The target is a methylated-DNA--[protein]-cysteine S-methyltransferase from Acidobacteriota, possibly a single domain of it: MAQIPWNQRVWRLVNRIPEGRVASYGQIARLLGEPRKARHVGYALAATPPGLIIPWQRVVNGQGRISFPEHSEKYRRQRGKLEDEGVEFSESGRINLRLFGWQPEG

The starting binder is a nanobody, numbered sequentially along its chain: QVQLQESGGGLVQAGDSLRLSCAASGRTFSFYRIGWFRQAPGKEREFVAASLLREYYADSVKGRFTISRNNAKNTVYLQMNSLKPEDTAVYYCVAVLAGRGRGGLTANSYLYWGQGTQVTVSS

Structure prediction before any mutation:
Amino acid sequence: MAQIPWNQRVWRLVNRIPEGRVASYGQIARLLGEPRKARHVGYALAATPPGLIIPWQRVVNGQGRISFPEHSEKYRRQRGKLEDEGVEFSESGRINLRLFGWQPEG
Amino acid sequence: QVQLQESGGGLVQAGDSLRLSCAASGRTFSFYRIGWFRQAPGKEREFVAASLLREYYADSVKGRFTISRNNAKNTVYLQMNSLKPEDTAVYYCVAVLAGRGRGGLTANSYLYWGQGTQVTVSS
Repeated sequence: MAQIPWNQRVWRLVNRIPEGRVASYGQIARLLGEPRKARHVGYALAATPPGLIIPWQRVVNGQGRISFPEHSEKYRRQRGKLEDEGVEFSESGRINLRLFGWQPEG
Repeated sequence: QVQLQESGGGLVQAGDSLRLSCAASGRTFSFYRIGWFRQAPGKEREFVAASLLREYYADSVKGRFTISRNNAKNTVYLQMNSLKPEDTAVYYCVAVLAGRGRGGLTANSYLYWGQGTQVTVSS
């Protein structure tokens, strides 16, 4: 049976994360039925076509941290976007997933 | 949902201090960003301060006002020091569930509003 390609499934699900909420790579993988593919969620986000606008900034690791190196441009860009959405970071750079974690239906 | 009740307003002289309280009823108080807006006669509502994990202040009150919260008592406080006549306004306690509002600096970001308490600062 033909299925929607993995990358498109990732992009569609990530697009459903509301403003001001975050999800972990592992959470996205589990919701797609592939709990062992958290790393492949990251690959899909890196492969997003230039014309496709999705809220990639809303995906963080399971500790509530941005995965890019702390002094990198991508880290600063992701953190800035999340802060503009009202997401708060601790002094250590963690997001409290109880407060800001995405809880889809059910 | 949450209901908010302000108290502590009144008439004071410039230079005085005043502490406002906002009692919240409802579940999961710790999940709400709670803060204060004010509205002077003939002016639009103005952000004053807000608190969740961090505290945010309007530039006009930084260094004079302090927001604090006590999750065990479901209460948020606004300590207002060095009051000026331009601080005269109705002060509203406001709340929004964390992750539902952008930044928390505009009135439209807050779903729940108290009835307001008058603060009047005479010269």

The site on the target combines an acidic helical stretch, E83 to E85, a loop from G86 to E91, a helical patch formed by R98, L99 and F100, and a loop from E19 to R21. The nanobody approaches with all three CDR loops. Every structure and effect here is a computational prediction, untested by experiment. Each variant is compared with the parent sequence, meaning the leading design at that point, and edits always refer to the binder.

We begin with L52K, L53M and Y56W in CDR2, plus G103N in CDR3, a combination computed to be unfavorable. In the parent, L52 rests against the target's E88, L99 and F100, L53 contacts L99, and Y56 hydrogen-bonds to E88. The variant cannot be placed reliably. Putting a charge against hydrophobic residues may be costly, but any of these edits could contribute.

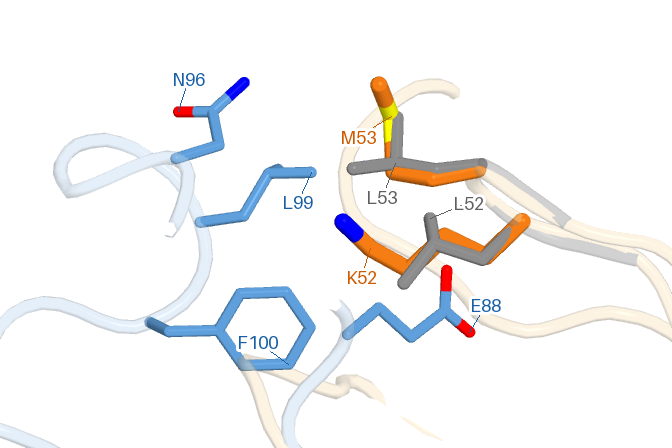
L53M and L52K are overlaid on the earlier pose near E88, L99 and F100, with old side chains gray, new ones orange and target residues blue. Here and below, any dashes link polar atoms that lie close in one sampled model; a bond that most other predictions lack is treated as absent in the text.

L52Y with L53I is also computed to be unfavorable. Both side chains remain largely nonpolar, yet no dependable binding arrangement emerges. A ring at 52 or a differently branched chain at 53 may fit the surface around the target's L99 less well than the leucines do.

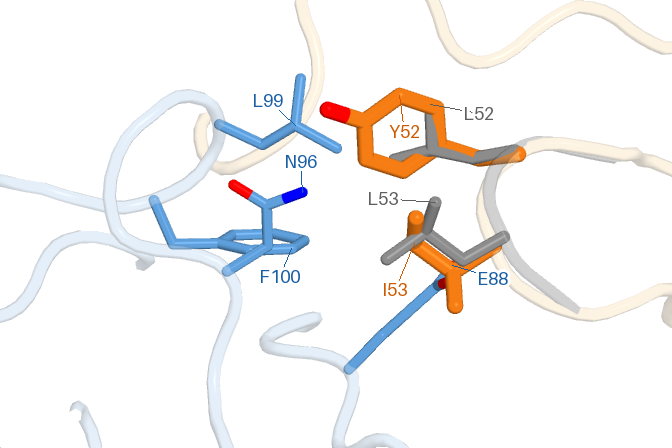
L52Y and L53I are overlaid on the earlier pose beside target E88, L99 and F100.

Pairing F31K in CDR1 with G101Y in CDR3 gives an unfavorable computed result. F31 lies against the target's R98 and L99, while G101 just grazes E85 and G86. The new geometry is uncertain, though lysine could be repelled by R98, and tyrosine may need more room than is available.

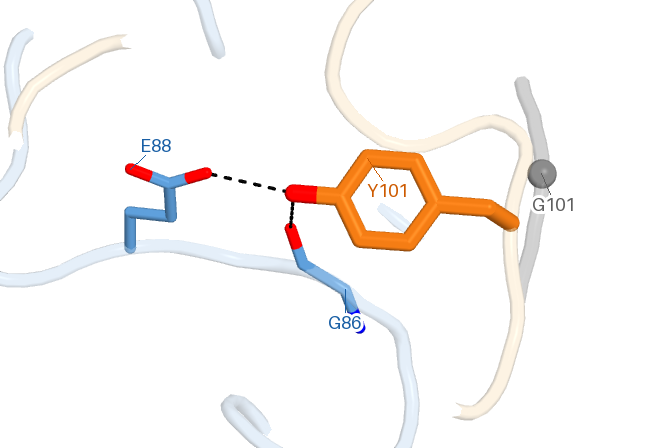
G101Y is shown with target G86 and E88.

In CDR3, A98I and R102S are together computed to be unfavorable. The binder's A98 makes a backbone hydrogen bond to target R21 and sits against F100, and R102 forms a salt bridge with E19. With no trustworthy model of this complex, crowding at 98 and loss of charge at 102 both remain possible causes.

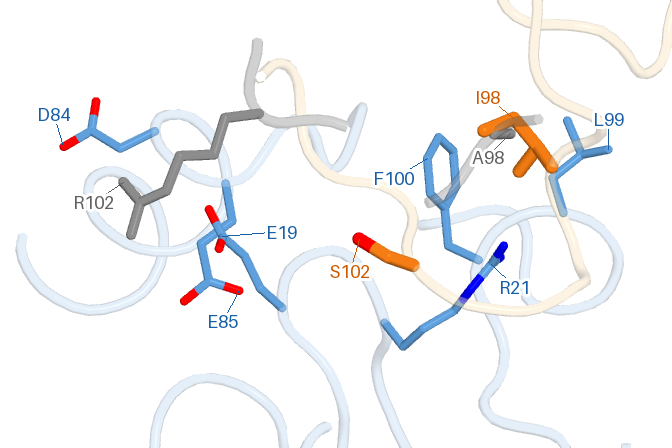
A98I and R102S are shown with target E19, R21 and F100.

Next come L53V and L97Q, which are computed to be favorable. V53 keeps the backbone hydrogen bond to target E88 and now leans on that residue instead of L99. Q97, like the leucine before it, only brushes R21. Meanwhile, the binder's L52 loses contact with F100 and Y56 loses its hydrogen bond to E88, so the contacts do not readily explain the gain. Both edits enter the parent sequence.

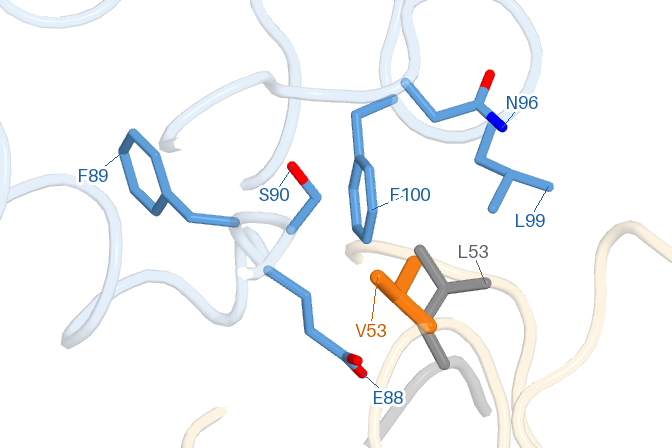
L53V is shown with target E88, S90, L99 and F100.

The combination of S30H, R33T, R102F and G103R is computed to be strongly unfavorable. It removes the arginines that pair with the target's E88 and E19, and it enlarges positions 30 and 103, which had little contact. The variant has no well-defined placement. Lost charge pairing is a plausible cause, but we cannot judge the edits individually.

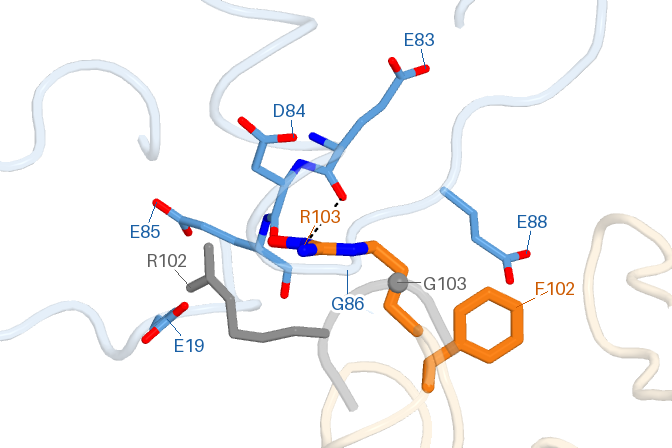
G103R and R102F are shown with target E19, E83, D84 and E88.

R102G with G103R shifts an arginine one place along CDR3, and the computed effect is strongly favorable. The salt bridge to target E19 disappears, and Y56 eases away from E88. R103, however, lies along E83 and D84 and forms salt bridges with both. A long, positive side chain suits these neighboring carboxylates, and glycine at 102 may help the loop deliver it. This becomes the parent sequence.

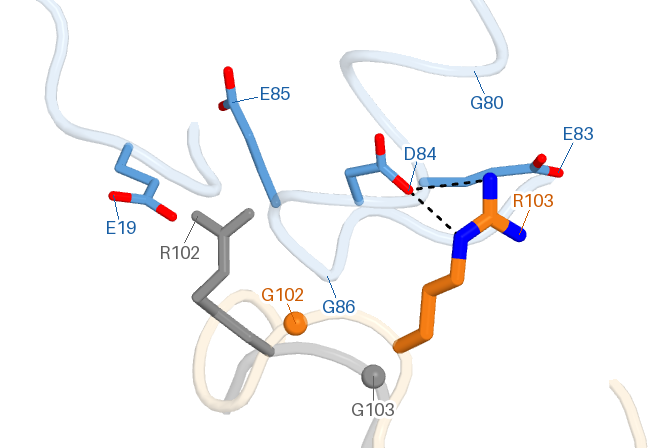
G103R and R102G are shown with target E19, E83 and D84.

In CDR1, S30E and I34M are computed to be essentially neutral. S30 only skims the target's L99, whereas E30 forms a salt bridge with R98. Position 34 has no lasting contact in either form. A new charge pair evidently need not improve a design, and the parent stays as it is.

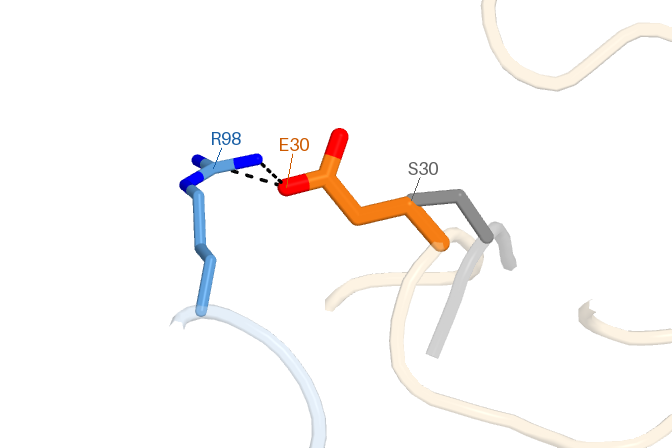
S30E is shown with target R98.

G102K and R103G move the positive charge back, which is computed to be strongly unfavorable. K102 restores a salt bridge to target E19 and Y56 again rests on E88, but G103 hardly reaches E83 and D84. Taken with the earlier shift, this suggests that the acidic helix is a better partner for the charge than E19.

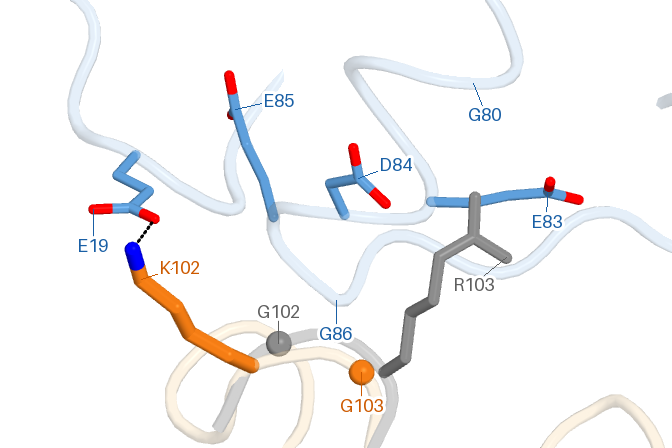
R103G and G102K are shown with target E19, E83 and D84.

For F31M, G99R, G102F and R103I together, the computed outcome is strongly unfavorable. The ring against target R98 and L99 is gone, as is the charge facing E83 and D84. Large side chains also replace the glycines, including G99, which lies close to the target's E19 to R21 loop. The resulting placement is too uncertain to separate these effects.

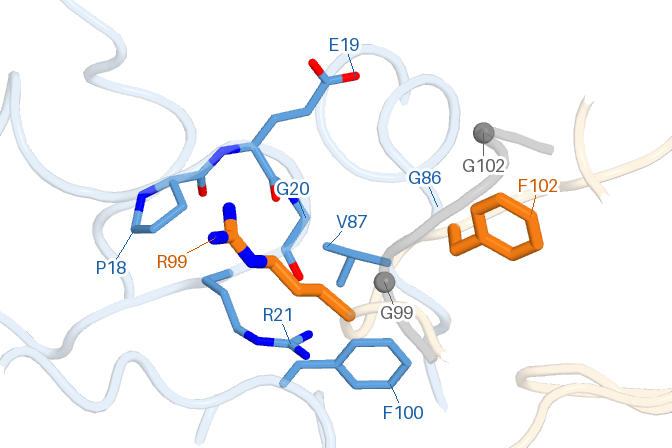
G99R and G102F are overlaid on the earlier pose near target E19, G20, R21 and G86.

R33S with Y56H is computed to be unfavorable by a wide margin. R33 forms a salt bridge with target E88 and a hydrogen bond to the backbone of G86, while serine makes no sustained contact. H56 gains a hydrogen bond to E88 and L52 regains F100, but these apparently cannot make up for the arginine.

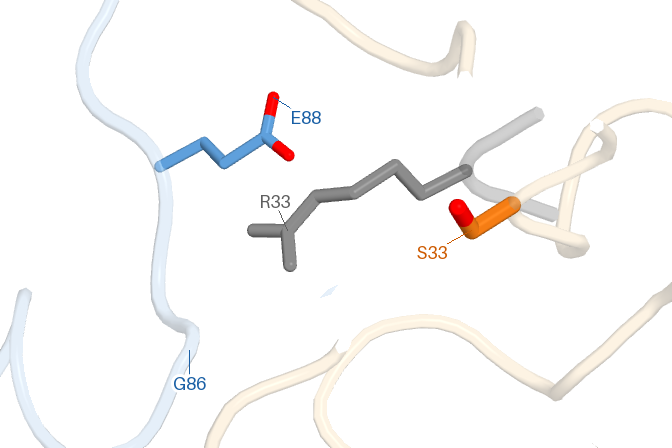
R33S is shown with target G86 and E88.

F31I and R103I put isoleucine in both CDR1 and CDR3, with a strongly unfavorable computed effect. The complex is no longer modelled reliably. Isoleucine lacks the broad ring that covers target R98 and L99, and it has no charge to offer E83 and D84. Either loss could matter.

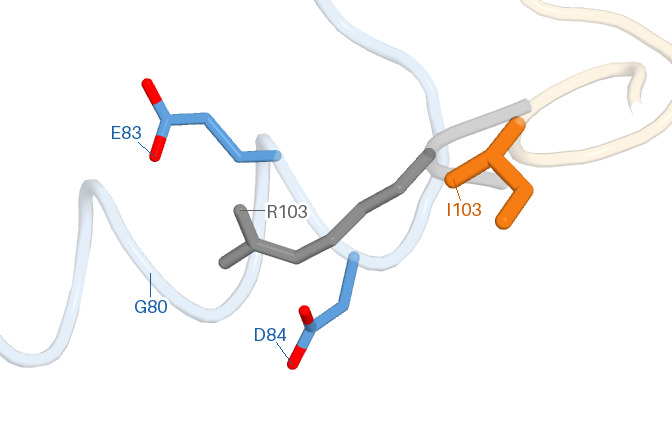
R103I is shown with target G80, E83 and D84.

With G99I and G102A, the prediction is again strongly unfavorable. The parent's glycines make only glancing contacts, G99 near target R21 and F100, and G102 along E83 to G86. Even with R103 retained, the variant finds no clear placement. This loop may need the clearance or backbone freedom that glycine provides.

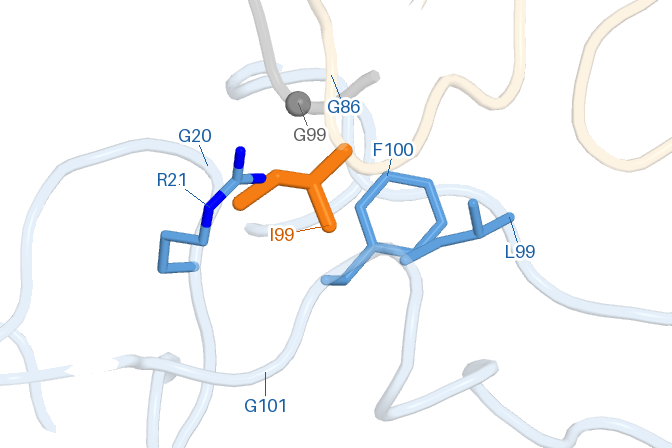
G99I is overlaid on the earlier pose near target G20, R21, G86 and F100.

F31D together with L52P is computed to be highly unfavorable. Both original residues contact the target's L99, and the new arrangement is unresolved. Aspartate could in principle pair with R98, but it offers little nonpolar surface, and proline may distort CDR2 where its backbone meets E88.

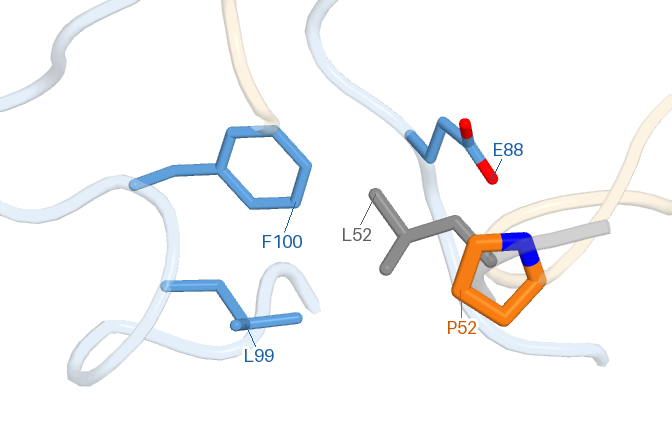
L52P is overlaid on the earlier pose beside target E88, L99 and F100.

Y56M and R103T are computed to be unfavorable. Position 56 goes from marginal contact with target E88 to nothing persistent. T103 still rests against D84, but the salt bridges to E83 and D84 are lost, which seems the likelier cause.

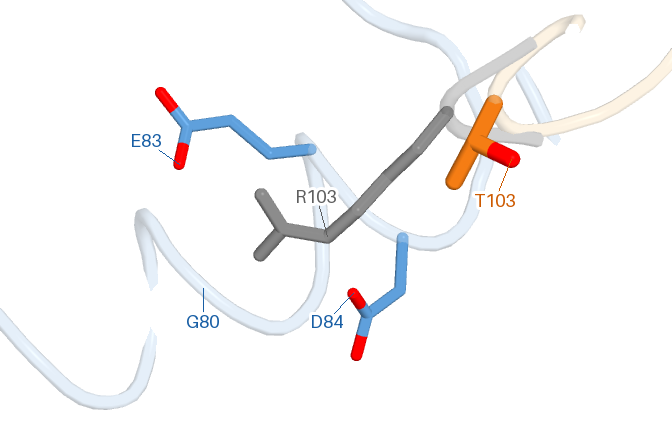
R103T is shown with target G80, E83 and D84.

We now revisit S30E and I34M alongside T28D and Y56K, and the set is computed to be favorable. E30 again pairs with target R98, while D28, M34 and K56 make no consistent contact. Nearby, the binder's L52 regains F100 and R54 settles against S90. Since S30E and I34M were neutral by themselves, the gain appears to require T28D, Y56K or both, perhaps acting indirectly through loop position or overall charge. All four are carried into the parent sequence.

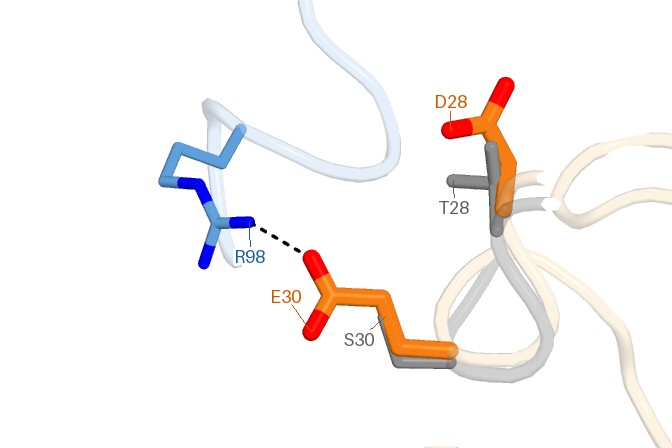
S30E and T28D are shown with target R98.

V53H, G99F, G102F and R103Y bring in aromatic rings, and the computed result is strongly unfavorable. V53 by now nestles against target E88, S90 and F100, where histidine may fit poorly. The other edits remove the small glycines and the charge facing E83 and D84. Without a credible placement, we cannot tell which matters most.

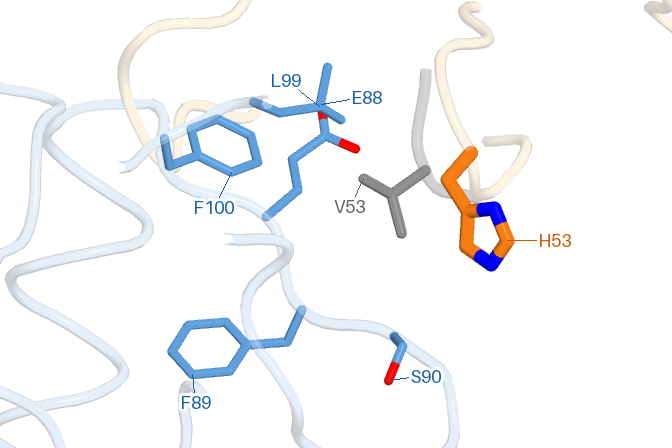
V53H is overlaid on the earlier pose near target E88, S90 and F100.

E30S with R103L is computed to be unfavorable. S30 gives up the salt bridge to target R98, and V53 loses contact with F100. L103 still lies against E83 but cannot pair with its charge or that of D84. Position 30 mattered little in the earlier comparison with I34M, so the arginine is probably the greater loss.

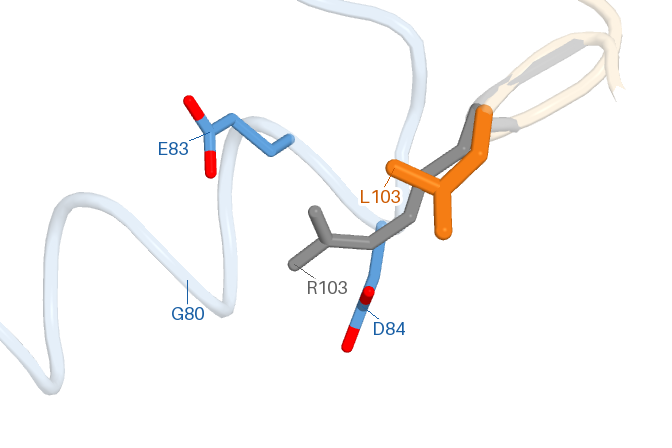
R103L is shown with target G80, E83 and D84.

The best design overall therefore carries T28D, S30E, I34M, L53V, Y56K, L97Q, R102G and G103R. It is computed to be strongly favorable relative to the start, with a confidently modelled interface.

Its sequence is: QVQLQESGGGLVQAGDSLRLSCAASGRDFEFYRMGWFRQAPGKEREFVAASLVREKYADSVKGRFTISRNNAKNTVYLQMNSLKPEDTAVYYCVAVQAGRGGRGLTANSYLYWGQGTQVTVSS

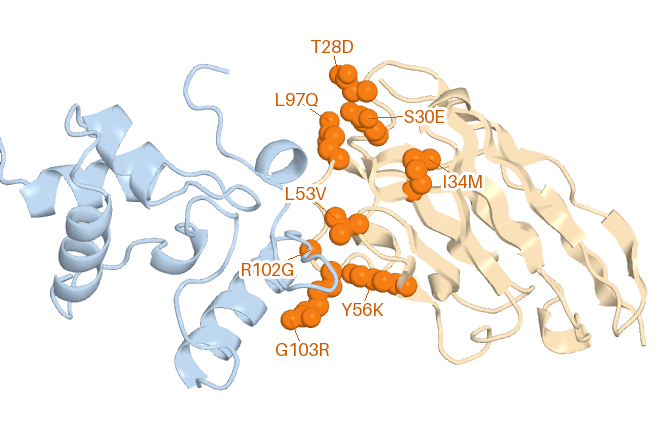
The whole final complex is shown with the target pale blue, the binder pale orange and side chains that differ from the start as orange spheres.

So what does this target want? The predictions favor long, positive side chains aimed at particular acidic residues: the binder's R103 at E83 and D84, and its R33 at E88 and the G86 backbone. They also favor nonpolar cover for the target's R98 to F100 patch, with an aromatic F31, an aliphatic L52, a compact V53 and a small A98. Backbone hydrogen bonds from binder V53 to E88 and from A98 to R21 complete that core. E30 pairs with target R98, although its own benefit is unproven. The binder's R54 contacts S90 and E91 but sits near the like-charged R79, a possible liability.

The predictions argue against removing either key arginine, moving the CDR3 charge back toward E19, replacing F31 or L52, or adding side chains at the binder's glycines 99, 101 and 102. Because these edits were all made in combination, that advice rests on patterns across variants more than on any single position tested alone.